Fitting a nanobody to a helical site on a TraR/DksA regulator

A surface that sets charged groups beside small hydrocarbon side chains poses a chemical problem: covering the hydrocarbon is favorable, but taking water away from the charges is costly. The site considered here, on a TraR/DksA family transcriptional regulator from Alphaproteobacteria, is such a surface. One helix presents a row of acidic residues, while another presents alanines and an isoleucine among polar and charged neighbors. All structures and binding changes described here are computed predictions, not laboratory observations.

The target sequence is: MTDTQAAKARLTAQLADLEGRLQRIEADLDEPHDPDSSERAVQMEDDDSLEGQAQIIAREIASTSRALDRIAAGDYGFCVQCGEAISEGRLEARPEAALCISCAKKV

The binder is a nanobody with the starting sequence: QLQLVESGGGLVQAGGSMRLSCAASRNISTHPTGWHRQAPGKQRELVAKIFVEDIDYADSVKGRFTISRDNTKNTVYLQMNSLKVEDTAVYYCAASRGLTSPPYWGQGTQVTVSS

A model of the two together, with the target as the first chain:
């Protein structure tokens, strides 16, 4: 009961942080490219790295949002694969975790 | 900044199939993206959405419509099978910068299903 209220607060803060980080990367990706081909090539390599970071952050946003959905549905803290409780230590380290350690190892 | 252009709409007979495309002006793999539709006199409703690996469908289209994304073309698709007259609507592509951000909308493409 109280654990889901604390988890909701942590996940909400985590989501806001991740969205802020993504917005900063998106702003950098919107910067105009220099028409000089050598500078353009460097800028495009930087953009590729930023897009990779954005993809990682988007996956974390999705996982965080799914955990908030599980709280709303009353399913938080239980492995979505096998139904067993996810350990306190795992949720402390990764409040967005959806799988117990056994099921996470199978994937 | 981000621009979305829908295509693929038109007239189709009931029971037929149609694929809509939504071309984005840049990479949208990090954007919640989806399709909405608005029939005459009705409110715009969600049809399908995709974010990362998460896909959701309206109950009225489950099993008939499939959303997909091709990141190499910055394009999101809506495959519509077993079309019904009630699927007649203007279909809009939408994408947002994040789950809490307001979406950008395309211009819409008309889908008309005749009996």
């Amino acid at each position: 009961m109280t654990d889901t209220q604390a988890a909701k607060a942590r996940l909400t803060a985590q989501l806001a942080d991740l969205e802020g980080r993504l917005q900063r990367i998106e702003a950098d990706l919107d910067e105009p490219h220099d028409p000089d081909s050598s500078e353009r090539a460097v800028q495009m390599e930087d953009d590729d790295s930023l897009e990779g970071q954005a993809q990682i952050i988007a996956r974390e946003i999705a996982s965080t949002s799914r955990a908030l959905d599980r709280i709303a549905a009353g399913d938080y803290g239980f492995c979505v694969q096998c139904g067993e409780a996810i350990s306190e230590g795992r949720l402390e380290a990764r409040p967005e975790a959806a799988l117990c350690i056994s099921c996470a190892k199978k994937v | 900044q981000l621009q979305l252009v829908e295509s693929g709409g038109g007239l189709v007979q009931a029971g037929g199939s149609m694929r809509l495309s939504c071309a984005a002006s840049r990479n949208i793999s990090t954007h919640p993206t989806g399709w909405h539709r608005q029939a005459p006199g009705k409110q715009r409703e969600l049809v399908a959405k995709i974010f990362v690996e998460d896909i959701d469908y309206a109950d009225s289209v489950k099993g008939r419509f499939t959303i997909s994304r091709d990141n190499t073309k910055n394009t999101v698709y809506l495959q519509m099978n077993s079309l019904k007259v009630e699927d007649t609507a203007v279909y809009y592509c939408a994408a947002s910068r994040g789950l809490t951000s307001p979406p950008y909308w395309g211009q819409g493409t008309q889908v008309t299903v005749s009996s």

Residues are numbered sequentially along each chain, not by an antibody scheme, and belong to the binder unless assigned to the target. In the first binding loop, CDR1, R26 forms salt bridges with target E26 and D30, and T30 reaches both helices. In CDR2, F51 and V52 cover the nonpolar patch, and D54 pairs with target R66. In CDR3, R97 pairs with target D30, while T100 and the backbone of L99 hydrogen-bond to target E19. Each round mutates the best design so far, called the baseline.

Round 1 makes H31->D + T33->V in CDR1. H31 rests against target E26, and T33 has no stable contact. The variant's predicted interaction loses strength against the baseline, and no reliable bound structure emerges. An aspartate beside target E26 may be repelled, although the two mutations cannot be judged separately.

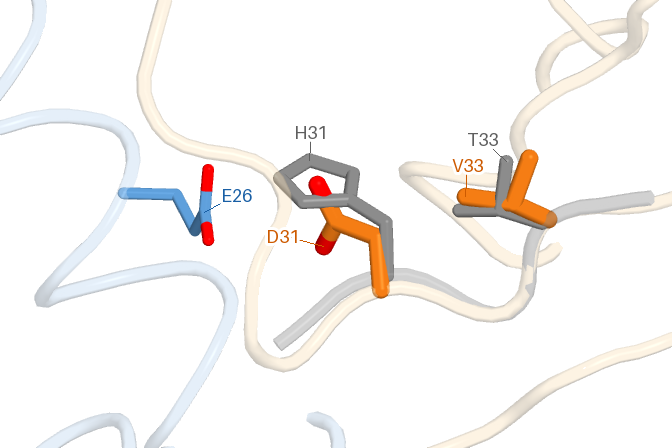
H31->D + T33->V near target E26, overlaid on the earlier design's pose, with old side chains gray, new ones orange and target residues blue. Dashes in these pictures mark polar contacts in a single prediction; some don't hold up in repeat predictions, and the text doesn't count them.

Round 2 makes F51->Y, where the phenyl ring covers target A58, I61 and A62. Think of this as a predicted downgrade to binding. The variant cannot be placed with confidence, but a likely cost is burying a hydroxyl group against side chains that offer it no hydrogen bond.

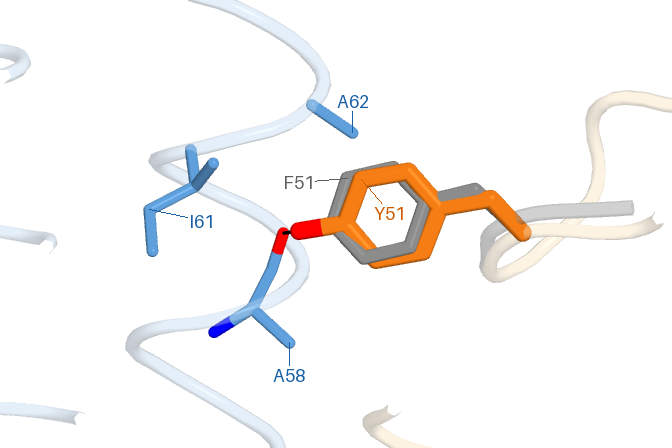
F51->Y beside target A58, I61 and A62.

Round 3 makes R26->E + V52->W. R26 pairs with target E26 and D30, and V52 lies against target A58 and A62. This variant's computed binding is weaker than the baseline's, and its position on the target is uncertain. Charge repulsion, crowding by the large indole ring, or both could be responsible.

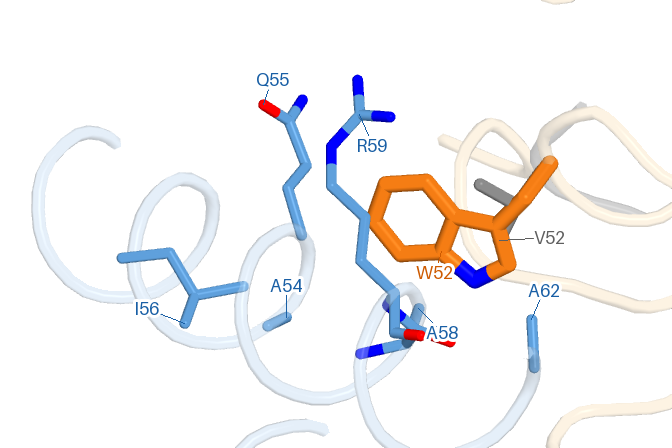
V52->W, overlaid on the earlier design's pose, with target residues including A58, R59 and A62.

Round 4 makes R26->K, replacing the same partner of target E26 and D30. Binding after this mutation is predicted to improve, and K26 enters the baseline. Lysine keeps only the bridge to target D30, but S29 and S101 gain hydrogen bonds to target Q55 and Q23, respectively. The smaller cation may let the loops settle more favorably while preserving the charge.

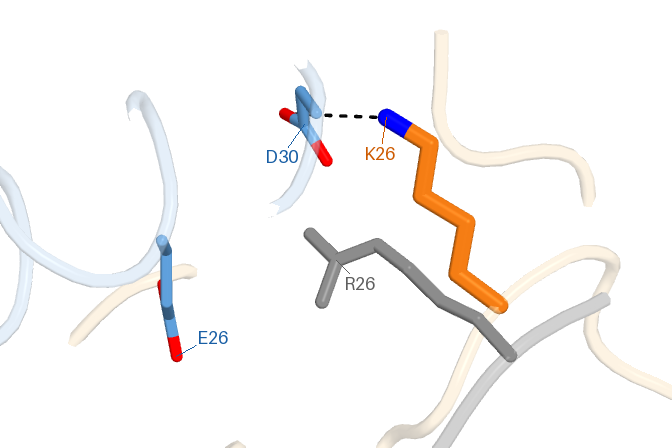
R26->K beside target E26 and D30.

Round 5 makes H31->K, at a histidine that now only grazes target E26. With this mutation, the binder is expected to hold the target less tightly. No dependable complex is obtained, so the contacts do not explain why a seemingly complementary charge fares poorly.

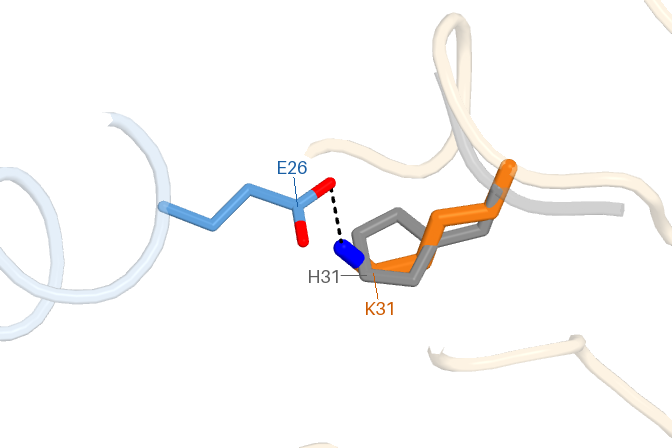
H31->K beside target E26.

Round 6 makes T100->Y + S101->T in CDR3, where the original residues hydrogen-bond to target E19 and Q23, respectively. The prediction is reduced binding, with no well-defined arrangement of the two proteins. Added bulk at either position may disturb these short polar links.

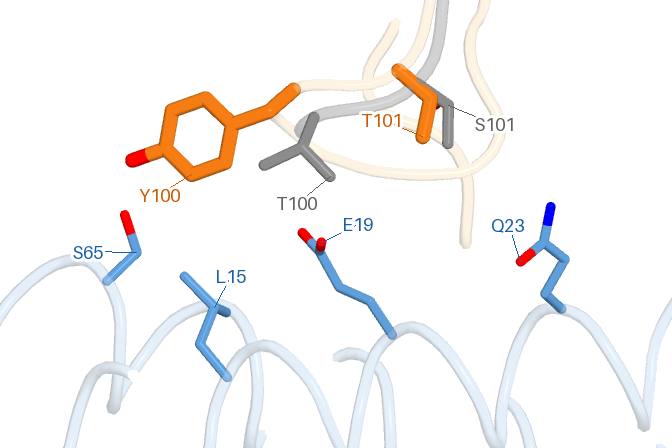
T100->Y + S101->T with target L15, E19, Q23 and S65.

Round 7 makes P32->L, at a CDR1 proline with no lasting target contact. The modelled interaction gains greatly in strength over the baseline, and L32 is carried forward. Leucine makes no lasting contact either, yet R97 now lies against target L22 and E26, and T100 against target E19. The effect is probably indirect: replacing proline frees the backbone and changes local packing, which could reposition CDR3.

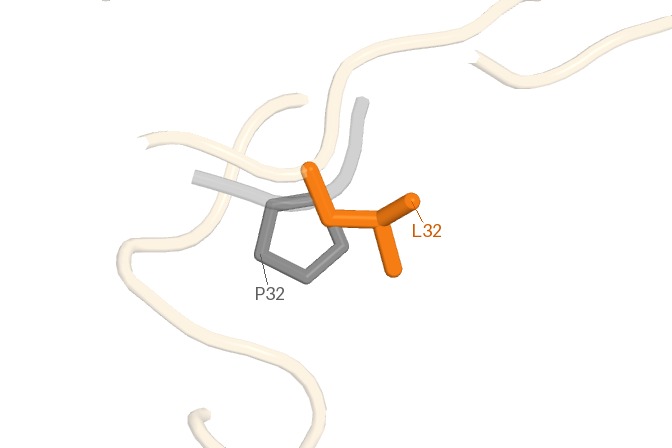
P32->L, with no target residue near enough to draw.

Round 8 makes K26->Y + R97->Y. K26 pairs with target D30, while R97 touches target L22 and E26 and at this stage pairs with target E51. Think of the combination as a large downgrade to predicted binding. Y26 meets target D30 and Y97 meets target E26, but both salt bridges are gone. Aromatic contact seems a poor substitute for charge here, though each mutation's share is unknown.

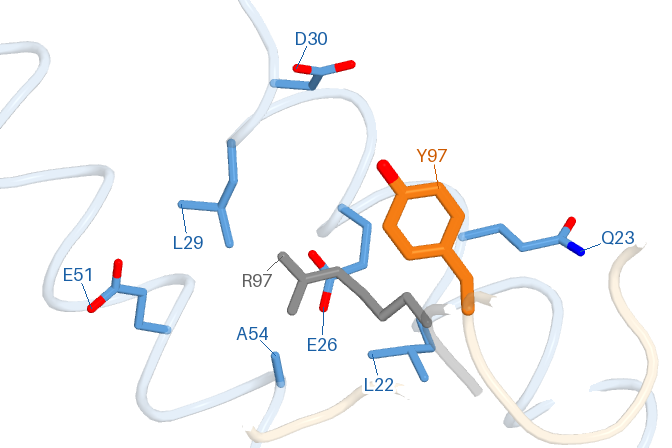
R97->Y among target residues including L22, E26, D30 and E51.

Round 9 makes S29->I, at the CDR1 serine that hydrogen-bonds to target Q55. The variant's computed binding is on par with the baseline's, and S29 stays. Isoleucine rests against the same glutamine, while R97 gains a bridge to target D30 and loses its packing against target L22. These exchanges may roughly cancel.

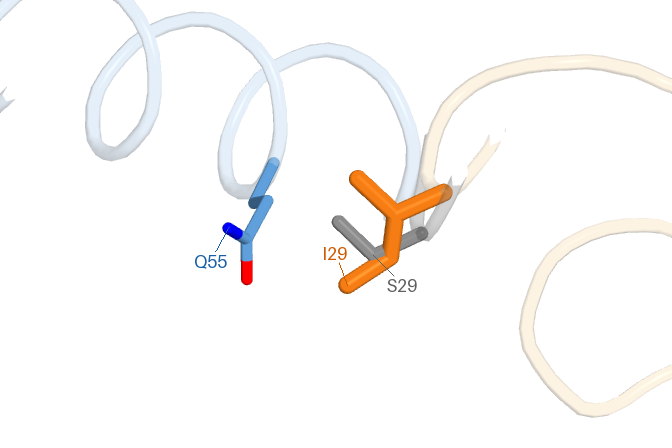
S29->I beside target Q55.

Round 10 makes Y104->K, at a CDR3 tyrosine that just brushes target E26. Predicted binding after the mutation is essentially unchanged, and the baseline stands. The lysine finds no stable partner, suggesting that extra positive charge does little unless it reaches an acidic group.

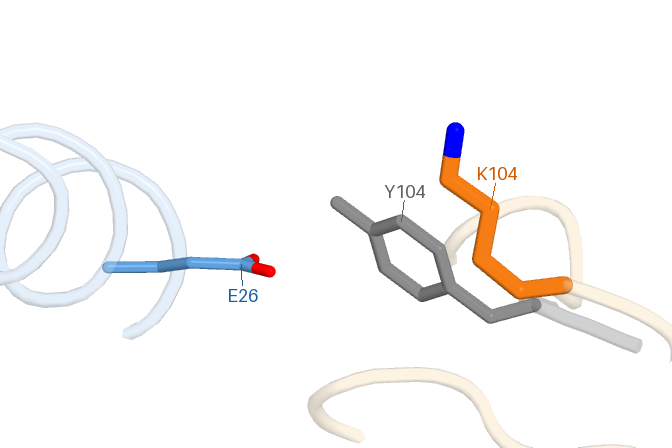
Y104->K near target E26.

Round 11 makes L99->I. The leucine side chain touches target I61, and its backbone hydrogen-bonds to target E19. With isoleucine, the binder is expected to bind about as tightly, so L99 is retained. Both contacts survive, joined by packing against target L15 and a backbone hydrogen bond from T100 to target E19. Either aliphatic shape appears to serve, and additional contacts need not add strength.

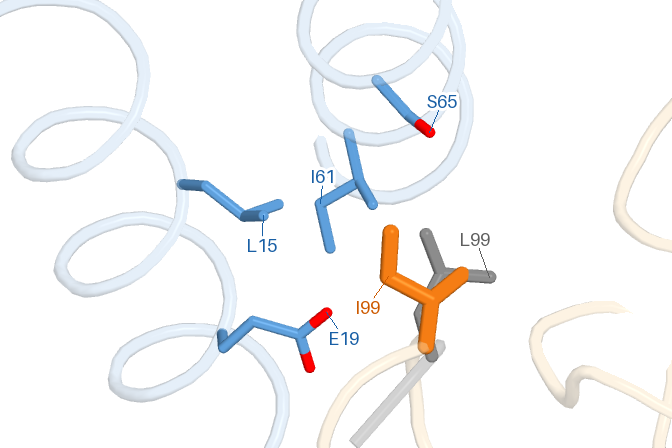
L99->I with target L15, E19, I61 and S65.

Round 12 makes R97->E, at the arginine that lies along target L22 and E26 and pairs with target E51. The prediction is sharply reduced binding, and the variant has no convincing placement. This single mutation shows the importance of position 97, probably because a carboxylate there faces repulsion where arginine finds attraction.

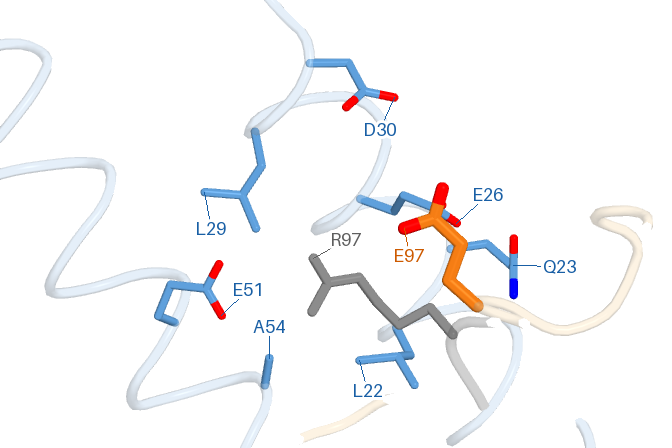
R97->E, overlaid on the earlier design's pose, with target residues including L22, E26, D30 and E51.

Round 13 makes G98->I, at a CDR3 glycine in glancing contact with target E19 and L22. The modelled interaction loses a great deal of strength against the baseline. Isoleucine does press against target L22, but T100 loses both its hydrogen bond and its packing with target E19. The branched side chain may wedge the loop away or prevent a backbone shape that glycine allows.

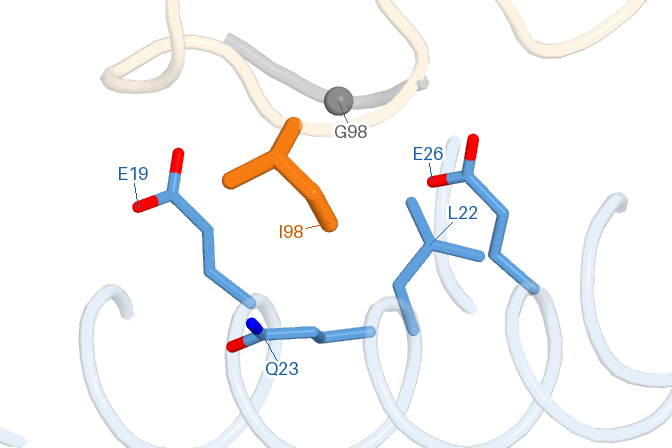
G98->I with target E19, L22, Q23 and E26.

Round 14 makes R97->E + S101->A. R97 contacts target L22, E26 and E51, and S101 hydrogen-bonds to target Q23. Think of this pair as a severe downgrade to expected binding, with no trustworthy bound structure. The charge reversal causes a large loss by itself in round 12, so little can be inferred about the alanine.

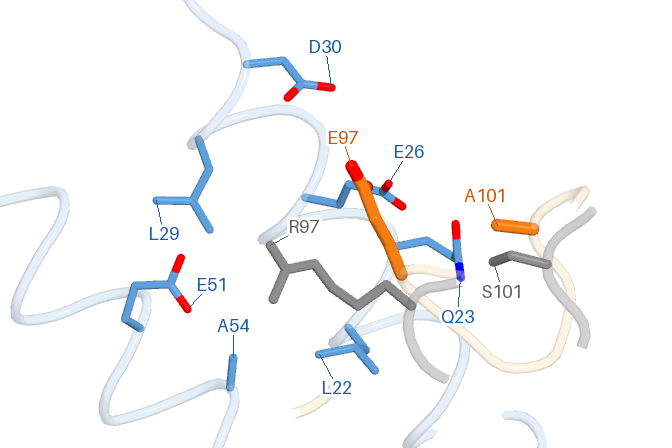
R97->E + S101->A, overlaid on the earlier design's pose, with target residues including L22, Q23, E26 and E51.

Round 15 makes N27->I, at a CDR1 asparagine lying against target E51. This variant's computed binding is weaker than the baseline's. Isoleucine hardly reaches that glutamate, and a polar amide is plausibly a better neighbor for a carboxylate than a hydrocarbon is.

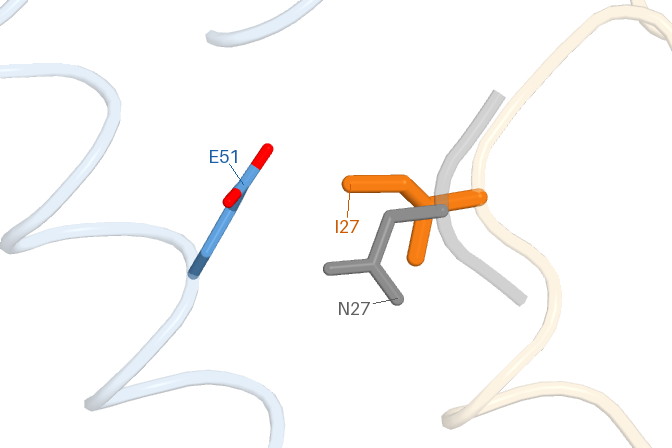
N27->I beside target E51.

Round 16 makes H31->K + T100->Q. H31 now has no persistent contact, while T100 touches and hydrogen-bonds to target E19. Binding after these mutations is predicted to improve, and both enter the baseline. K31 lies against target E26 and forms a salt bridge with it. Q100 spans target L15 and E19, with a backbone hydrogen bond to the latter. R97 shifts from target L22 to target A27 and takes over the bridge to target D30, which K26 still touches.

Lysine at position 31 lowers predicted binding in round 5, so its charge alone cannot explain the gain. It may depend on L32 or Q100, or the glutamine may supply the benefit.

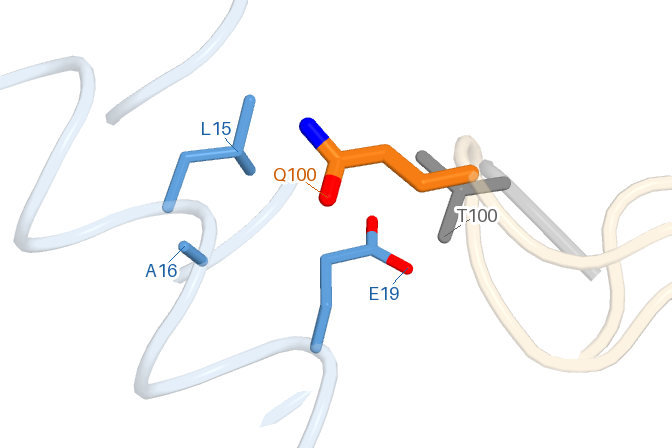
T100->Q with target L15, A16 and E19.

Round 17 makes S101->E, at a serine now only lightly touching target E19 and Q23. With this mutation, the binder is expected to bind far less tightly. E101 merely skims target Q23. L99 comes to rest against target E19 but loses its backbone hydrogen bond there, and packing is lost between Q100 and target E19 and between R97 and target A27. Repulsion from the acidic helix probably displaces the loop.

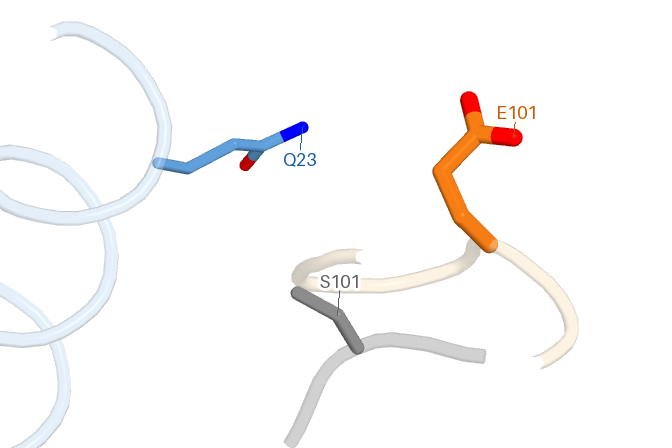
S101->E near target Q23, with the old binder overlaid on the new pose.

The best design overall is that of round 16, carrying R26->K + H31->K + P32->L + T100->Q. Its predicted binding is far stronger than the starting design's, and its interface is modelled with moderate confidence.

Its sequence is: QLQLVESGGGLVQAGGSMRLSCAASKNISTKLTGWHRQAPGKQRELVAKIFVEDIDYADSVKGRFTISRDNTKNTVYLQMNSLKVEDTAVYYCAASRGLQSPPYWGQGTQVTVSS

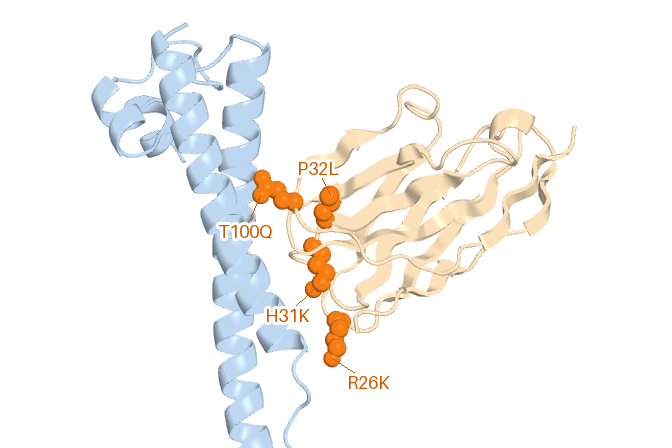
The whole final complex, with the target pale blue, the binder pale orange and the side chains that differ from the start shown as orange spheres.

The predictions favor a binder that matches each helix on its own terms. Along the acidic helix they favor well-placed cations, most clearly R97, together with lysine at 26 and, in the company of L32 and Q100, lysine at 31. On the other helix, F51 and V52 cover the nonpolar patch, with phenylalanine preferred to tyrosine. T30 and D54 supply further contacts, though neither is varied. Near target E19, the favored loop has glycine at 98, leucine or isoleucine at 99, and backbone hydrogen bonds to the glutamate. Away from direct contact, leucine is strongly preferred to proline at 32.

The same predictions advise against acidic residues at 97 or 101, and probably at 26 or 31, where they appear only in paired mutations. They also disfavor exchanging the cations at 26 and 97 together for aromatic rings, placing a bulky side chain at 98, and replacing the polar N27 with a hydrophobic residue such as isoleucine.